# Reading the interface between a minibinder and an acyl-CoA thioesterase

The target is an acyl-CoA thioesterase from Comamonadaceae: MTNRSAIELTDIVFPEHANHYGTLFGGNALMLMSKAAFLAARTFAKSDVVMASLGDAQFLAPVPVGHVLRLRAWVTRAGRSSLTVCVTGAAEPPDGEPRPSLKGLFEMVAVDGRGRPARMRNAYLPPLHTPHAPHTPHTNEELA

The starting design is an 80-residue minibinder: SEFEEEVEKLEKLVDELLEKAKENPEAELEPLYKAFLKANRLFFSFLERGAPDEYIKRVVKLIAKLFSKIREIIEAIENS

A model of the two together, with the target as the first chain:
Amino acid sequence: MTNRSAIELTDIVFPEHANHYGTLFGGNALMLMSKAAFLAARTFAKSDVVMASLGDAQFLAPVPVGHVLRLRAWVTRAGRSSLTVCVTGAAEPPDGEPRPSLKGLFEMVAVDGRGRPARMRNAYLPPLHTPHAPHTPHTNEELA
Amino acid sequence: SEFEEEVEKLEKLVDELLEKAKENPEAELEPLYKAFLKANRLFFSFLERGAPDEYIKRVVKLIAKLFSKIREIIEAIENS
């Protein structure tokens, strides 16, 4: 059974998560990106996962309060116990097109209950799908 | 600050573990796994608490050091 869908998360930026300029705090953005990366990695690995490294997270544009933040996360490379997850985020104003605002690469590791790297026995990485089109995720709880 | 104290404590632990692993790498795998999980928990704790970016970057660096060392040790065992 293979998973061919990206994980998508949709959230709205509320004032309590924004700085005094009215845009999403970088730490809160990173929290959302990390959550998306964990969901994608966990779904792929079918096990507990942890972060092994984070490349430069890019904050391409501000994410204003009231915008919808749409995050996409998908596995771009899989090894024996390690995964690379790409996360992108776009801020969507109420009356306009989404603008790219966030990007990051997460190195994730499948682990057992003691934190040991664990082999992903059934891992299969389908052909890479461009992140341009899909607006609606398949369910996070199912394998595609 | 409290973030500084927490990250310094973890940095000292990681430095000690990496030194011990030079002498007996296999014996240090379990402590390295535990520190790896602890560093991951600290990362999310700092994010949730709004830690300044510099502290978050320091924790991420420690996570990377720990994973790199764990992988190195496991590969050496498997190739020996």

The binder lays its second and third helices across the site. There, a target helix presents Leu30, Met31 and Ser34, a largely nonpolar strand runs from Val50 to Leu54, and loops carry Arg80 and the stretch from Arg114 to Pro117.

All structures and outcomes here come from computing and comparing predicted interfaces, and none is measured. Each mutant is made from the best design so far, called the parent, and compared with it.

## The target's strand and neighbouring helix

Binder Ile63, on helix 3, rests against target Met51 and Ala52. Does p.Ile63Thr make the binder stick better?

Result: No, predicted binding is worse. The mutant has no reliable placement on the target. Threonine is smaller and more polar, so it probably covers this nonpolar patch less well.

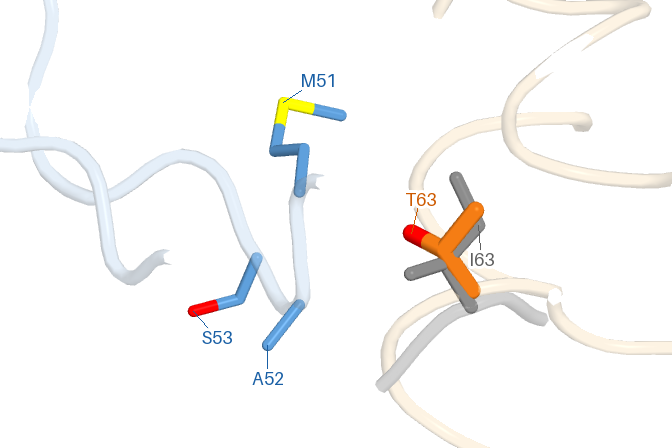
The p.Ile63Thr replacement beside target Met51, Ala52 and Ser53, with the old side chain gray, the new one orange and target residues blue. Only one of the repeated predictions is pictured each time, with dashes for its possible hydrogen bonds; a bond that most other predictions lack is treated as absent in the text.

Binder Phe44, on helix 2, touches target Met31, Ser34 and Phe38. How does p.Phe44Ala affect the favourability of binding?

Result: It is predicted to go down, and the binder's position becomes uncertain. A methyl group likely leaves bare much of the surface that the ring covers.

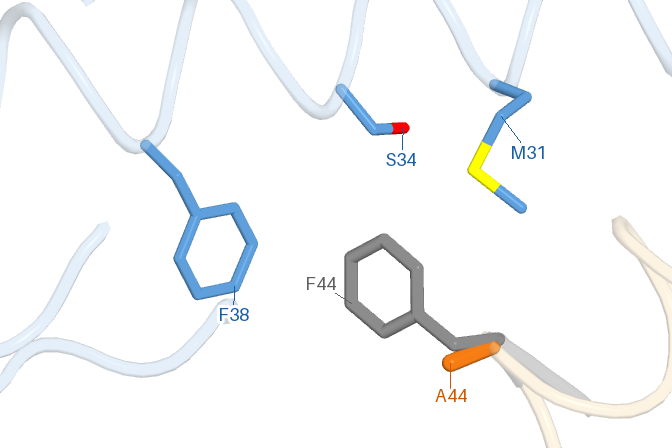
The p.Phe44Ala mutant laid onto the parent's pose, with target Met31, Ser34 and Phe38.

One turn beyond Phe44, binder Leu47 meets target Leu30 and Met31. What does p.Phe44Ile/p.Leu47Val do to recognition of the target?

Result: Predicted recognition suffers, and no dependable pose emerges. Both side chains stay hydrophobic but shrink and branch nearer the backbone, which may cost reach and helix stability. Neither replacement can be blamed alone.

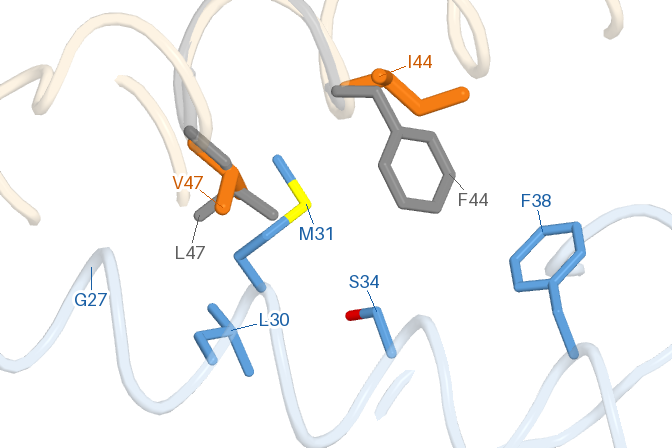
The p.Phe44Ile/p.Leu47Val mutant laid onto the parent's pose, with target Gly27, Leu30, Met31, Ser34 and Phe38.

The replacement p.Leu47Phe enlarges the side chain facing target Leu30 and Met31. Is binding increased, decreased or unchanged?

Result: Decreased, in the prediction. The new contacts cannot be read with confidence, but a rigid ring may fit this spot less well than leucine does.

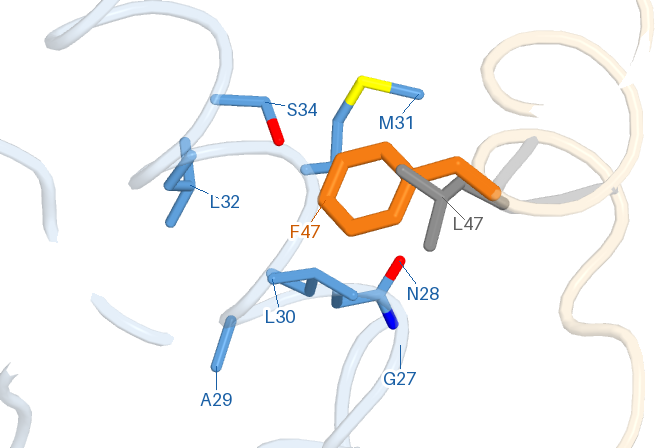
The p.Leu47Phe mutant laid onto the parent's pose, with target Gly27 through Leu32 and Ser34.

## The two ends of the site and the surface between

On helix 3, binder Asp53 has no consistent target contact, while Ile74 lies against target Pro117. Is p.Asp53Met/p.Ile74Glu predicted to be the better binder?

Result: Yes, predicted far better, and it becomes the parent. Met53 reaches target Gly26 and Leu30, and Glu74 keeps the proline contact. Added nonpolar packing is a plausible reason, though the pair must share the credit.

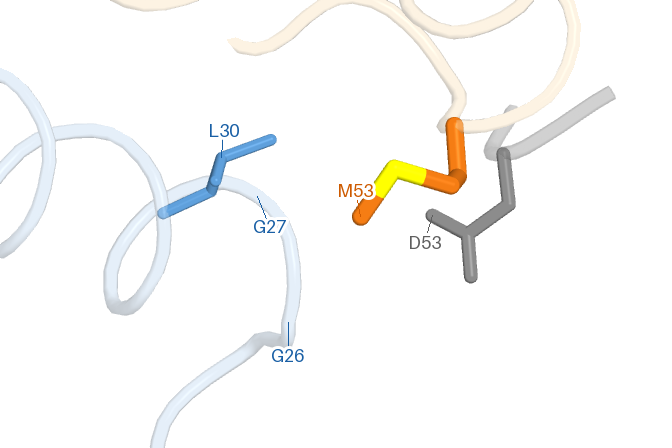
The p.Asp53Met replacement with target Gly26, Gly27 and Leu30.

In this parent, binder Phe43 contacts target Leu30, Ser34 and Met51, and binder Glu74 touches target Pro117. Does p.Phe43Arg/p.Glu74Asp tighten or loosen the modelled complex?

Result: It loosens the modelled complex greatly, leaving the arrangement uncertain. Burying arginine's charge among nonpolar residues is probably costly, although the shorter aspartate could contribute.

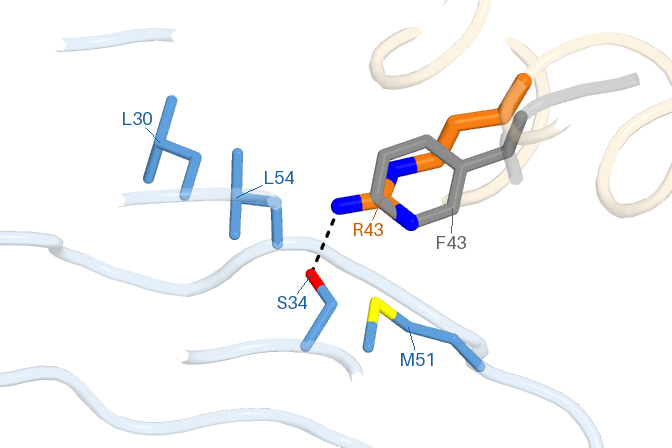
The p.Phe43Arg replacement with target Leu30, Ser34, Met51 and Leu54.

Binder Tyr33 lies along target Gly115, Arg116 and Pro117, while binder Ile56 only grazes target Leu30. Does p.Tyr33Phe/p.Ile56Arg help the binder stick?

Result: No, predicted binding is far worse, with no trustworthy pose. The lost hydroxyl, the new charge near a target leucine, or both could be responsible.

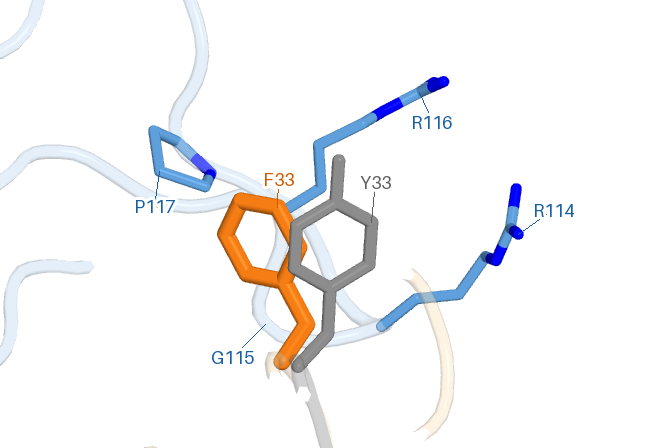
The p.Tyr33Phe replacement laid onto the parent's pose, with target Arg114 through Pro117.

Binder Tyr33 covers that same loop, and Phe43 faces target Leu30, Ser34 and Met51. How does the favourability of binding respond to p.Tyr33Gln/p.Phe43Met?

Result: It falls sharply in the prediction, and the binder cannot be placed reliably. Flexible chains may be poor substitutes for broad rings, though the two effects cannot be separated.

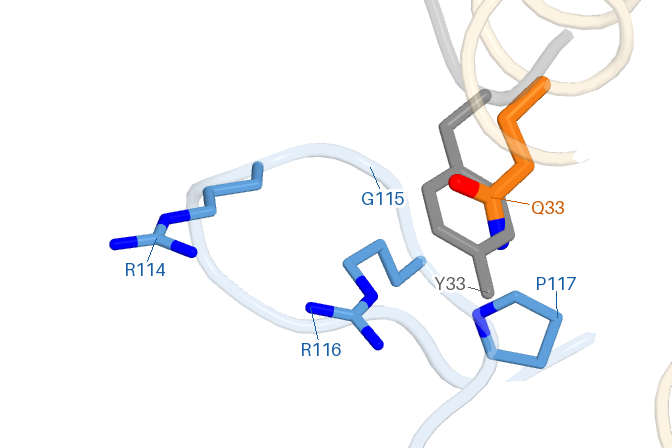
The p.Tyr33Gln replacement with target Arg114 through Pro117.

Binder Ile56 makes only glancing contact with target Leu30. What does p.Ile56Gln alone do to recognition?

Result: Predicted recognition suffers greatly. Gln56 holds no stable target contact, but losing so light a touch hardly explains the size of the drop. Isoleucine may also support the binder's own packing.

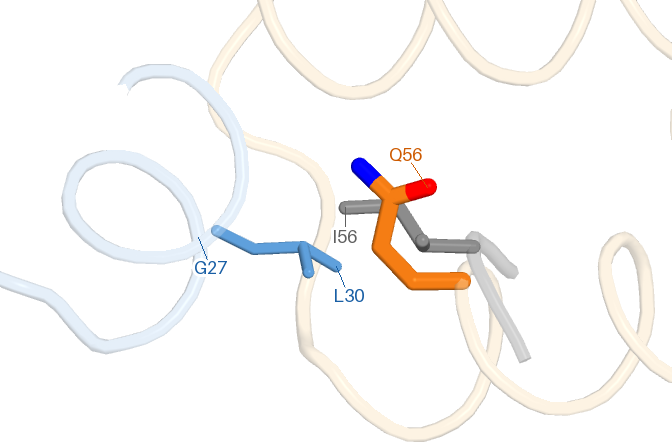
The p.Ile56Gln replacement with target Gly27 and Leu30.

Binder Glu30 forms a salt bridge with target Arg114. Binder Asn40 sits against target Val50 and Met51 and hydrogen-bonds to the latter's backbone. Does p.Glu30Leu/p.Asn40Gly leave binding increased, decreased or unchanged?

Result: Greatly decreased, as computed, and the pose is unresolved. Leucine cannot form a salt bridge, while glycine lacks a side chain and tends to destabilise helices. Any of these could matter.

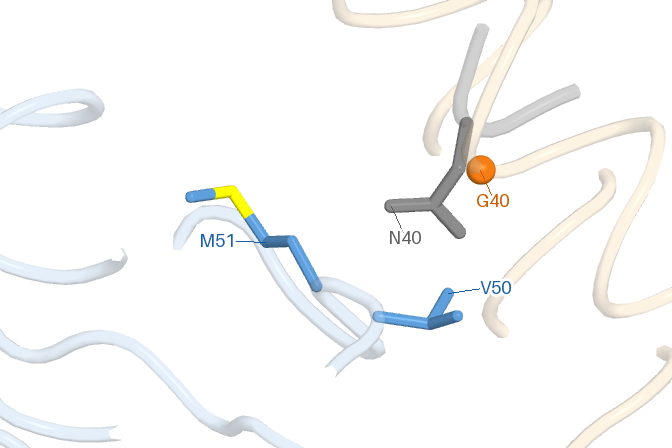
The p.Asn40Gly replacement with target Val50 and Met51.

Binder Met53 touches target Gly26 and Leu30, and binder Ile56 brushes the same leucine. Is p.Met53Phe/p.Ile56Gln predicted to bind better?

Result: No, predicted far worse, without a credible pose. Since p.Ile56Gln is very damaging alone, this mutant says little about phenylalanine at position 53.

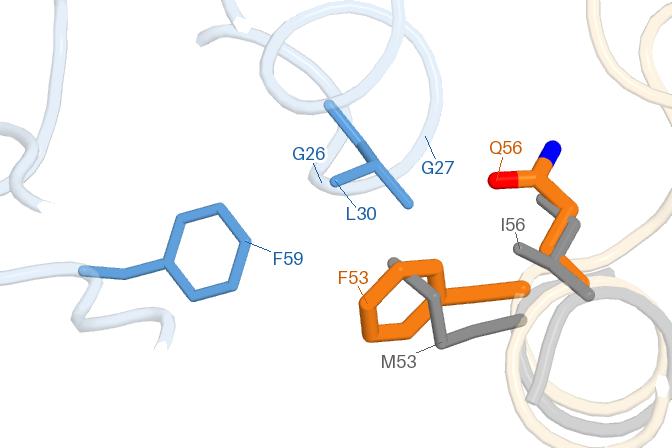
The p.Met53Phe/p.Ile56Gln replacements with target Gly26, Gly27, Leu30 and Phe59.

## The middle of the binder's helices

Binder Lys38, on helix 2, makes no lasting contact with the target. Does p.Lys38Glu tighten or loosen the modelled complex?

Result: It tightens the modelled complex, and this mutant becomes the parent. Glu38 has no regular target partner either, and binder Glu74 loses its contact with target Pro117, so contacts do not explain the gain. A more negative binder might suit the site's arginines at long range.

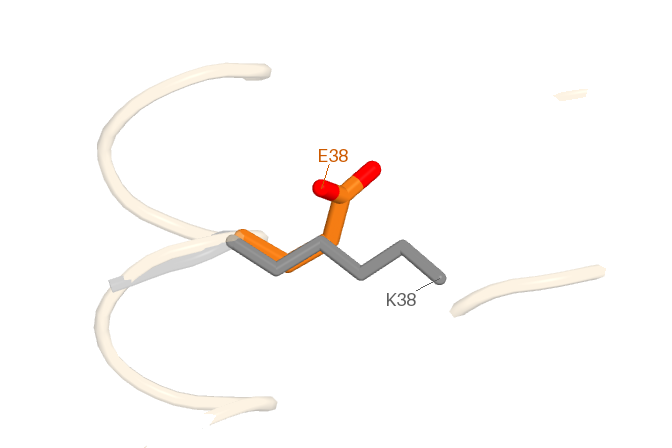
The p.Lys38Glu replacement, with no target residue close enough to be drawn.

Binder Val60, on helix 3, rests on target Leu54. Does p.Val60Met make the binder stick better?

Result: No, predicted binding is far worse. Met60 still touches that leucine. Elsewhere, binder Glu48 gains contact with target Met31, and binder Asn40 loses its packing against target Met51. The longer side chain may nudge the binder out of its fit.

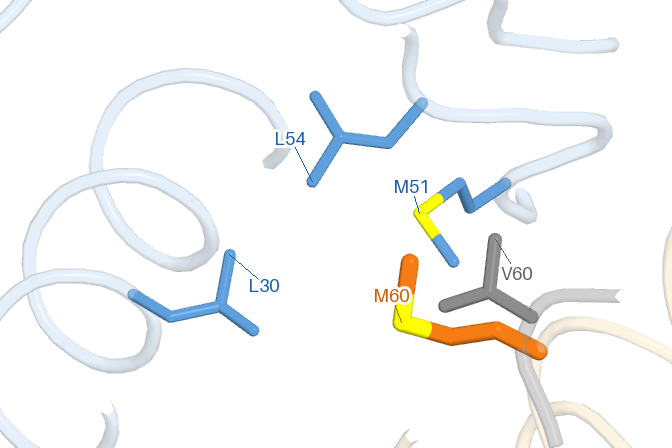
The p.Val60Met replacement with target Leu30, Met51 and Leu54.

## The face toward the target helix

Binder Phe43 now lies against target Leu30 and Met51. How does p.Phe43Tyr affect the favourability of binding?

Result: It is predicted to go up, and the mutant becomes the parent. Tyr43 keeps both contacts and adds a hydrogen bond to target Ser34. The gain likely comes from pairing with a polar group while preserving the ring's packing.

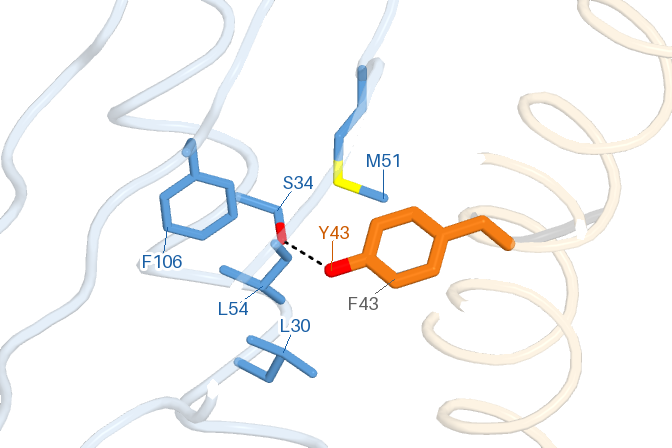
The p.Phe43Tyr replacement with target Leu30, Ser34, Met51, Leu54 and Phe106.

Binder Leu47 still spans target Leu30 and Met31. How does p.Leu47Ala change recognition?

Result: Predicted recognition suffers greatly. Ala47 touches target Met31 but no longer reaches Leu30. Since phenylalanine also fares worse here, the position seems to need leucine's size and shape.

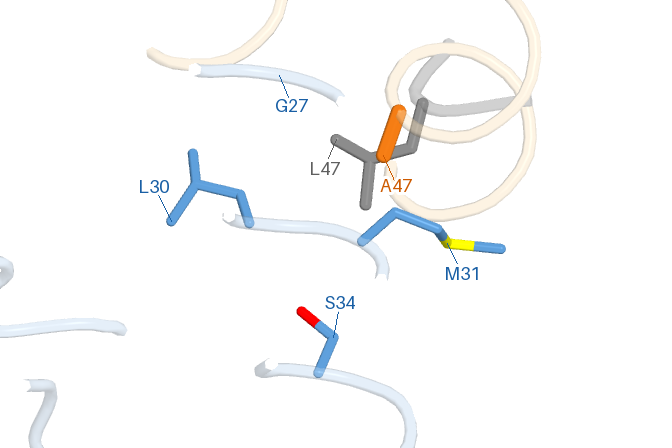
The p.Leu47Ala replacement with target Gly27, Leu30, Met31 and Ser34.

Binder Glu48 leans on target Met31 in this parent. With p.Glu48Lys, is binding increased, decreased or unchanged?

Result: About unchanged in the prediction, so the parent stays. Lys48 only skims the methionine, suggesting that neither this contact nor the charge here matters much.

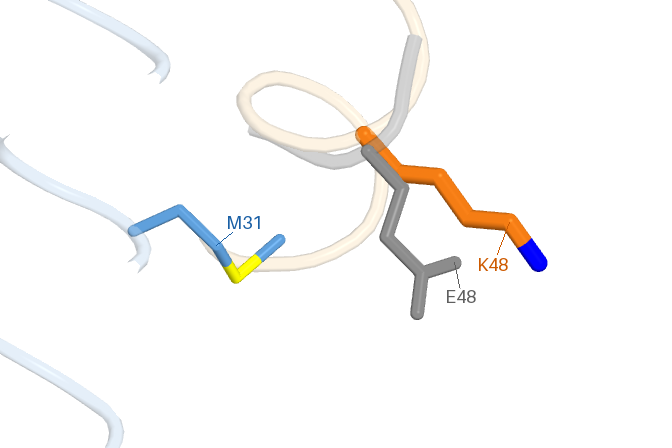
The p.Glu48Lys replacement with target Met31.

## The whole interface

The best design carries p.Lys38Glu/p.Phe43Tyr/p.Asp53Met/p.Ile74Glu and is predicted to bind far better than the starting design, with a confidently modelled interface.

Its sequence is: SEFEEEVEKLEKLVDELLEKAKENPEAELEPLYKAFLEANRLYFSFLERGAPMEYIKRVVKLIAKLFSKIREIEEAIENS

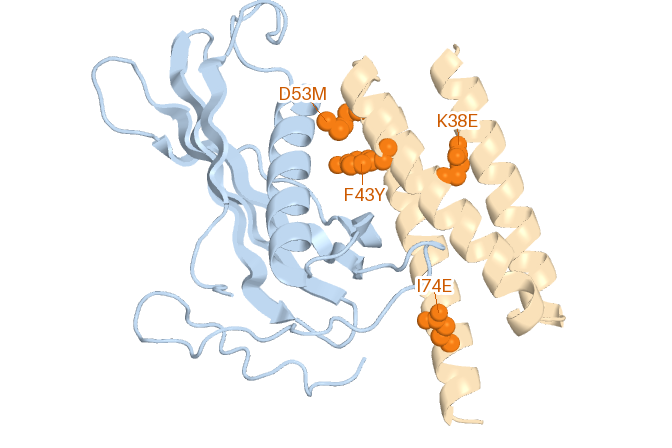
The final complex, with the target pale blue, the binder pale orange and side chains that differ from the start as orange spheres.

The predictions favor a closely fitted hydrophobic face. Binder Phe36, Ile63 and Phe67 cover the target strand around Ala52, while binder Phe44, Leu47 and Met53 cover the target helix. Binder position 43 bridges the two and does best as tyrosine, packing its ring while hydrogen-bonding to target Ser34. Binder Asn40 adds a hydrogen bond to the backbone of target Met51.

At the loops, the favored design keeps binder Tyr33, Leu37 and Ile70 against target Gly115 to Pro117, and pairs binder Glu30 and Glu78 with target Arg114 and Arg80, respectively. Glutamate is preferred to lysine at binder position 38, whereas either serves at 48. The benefit of Met53 is seen only together with Glu74.

The predictions argue against trimming binder Phe44 or Leu47, enlarging Leu47 or Val60, and making Ile56 or Ile63 polar. They favor keeping the shape of this nonpolar face and adding a polar group to it where the target offers a partner.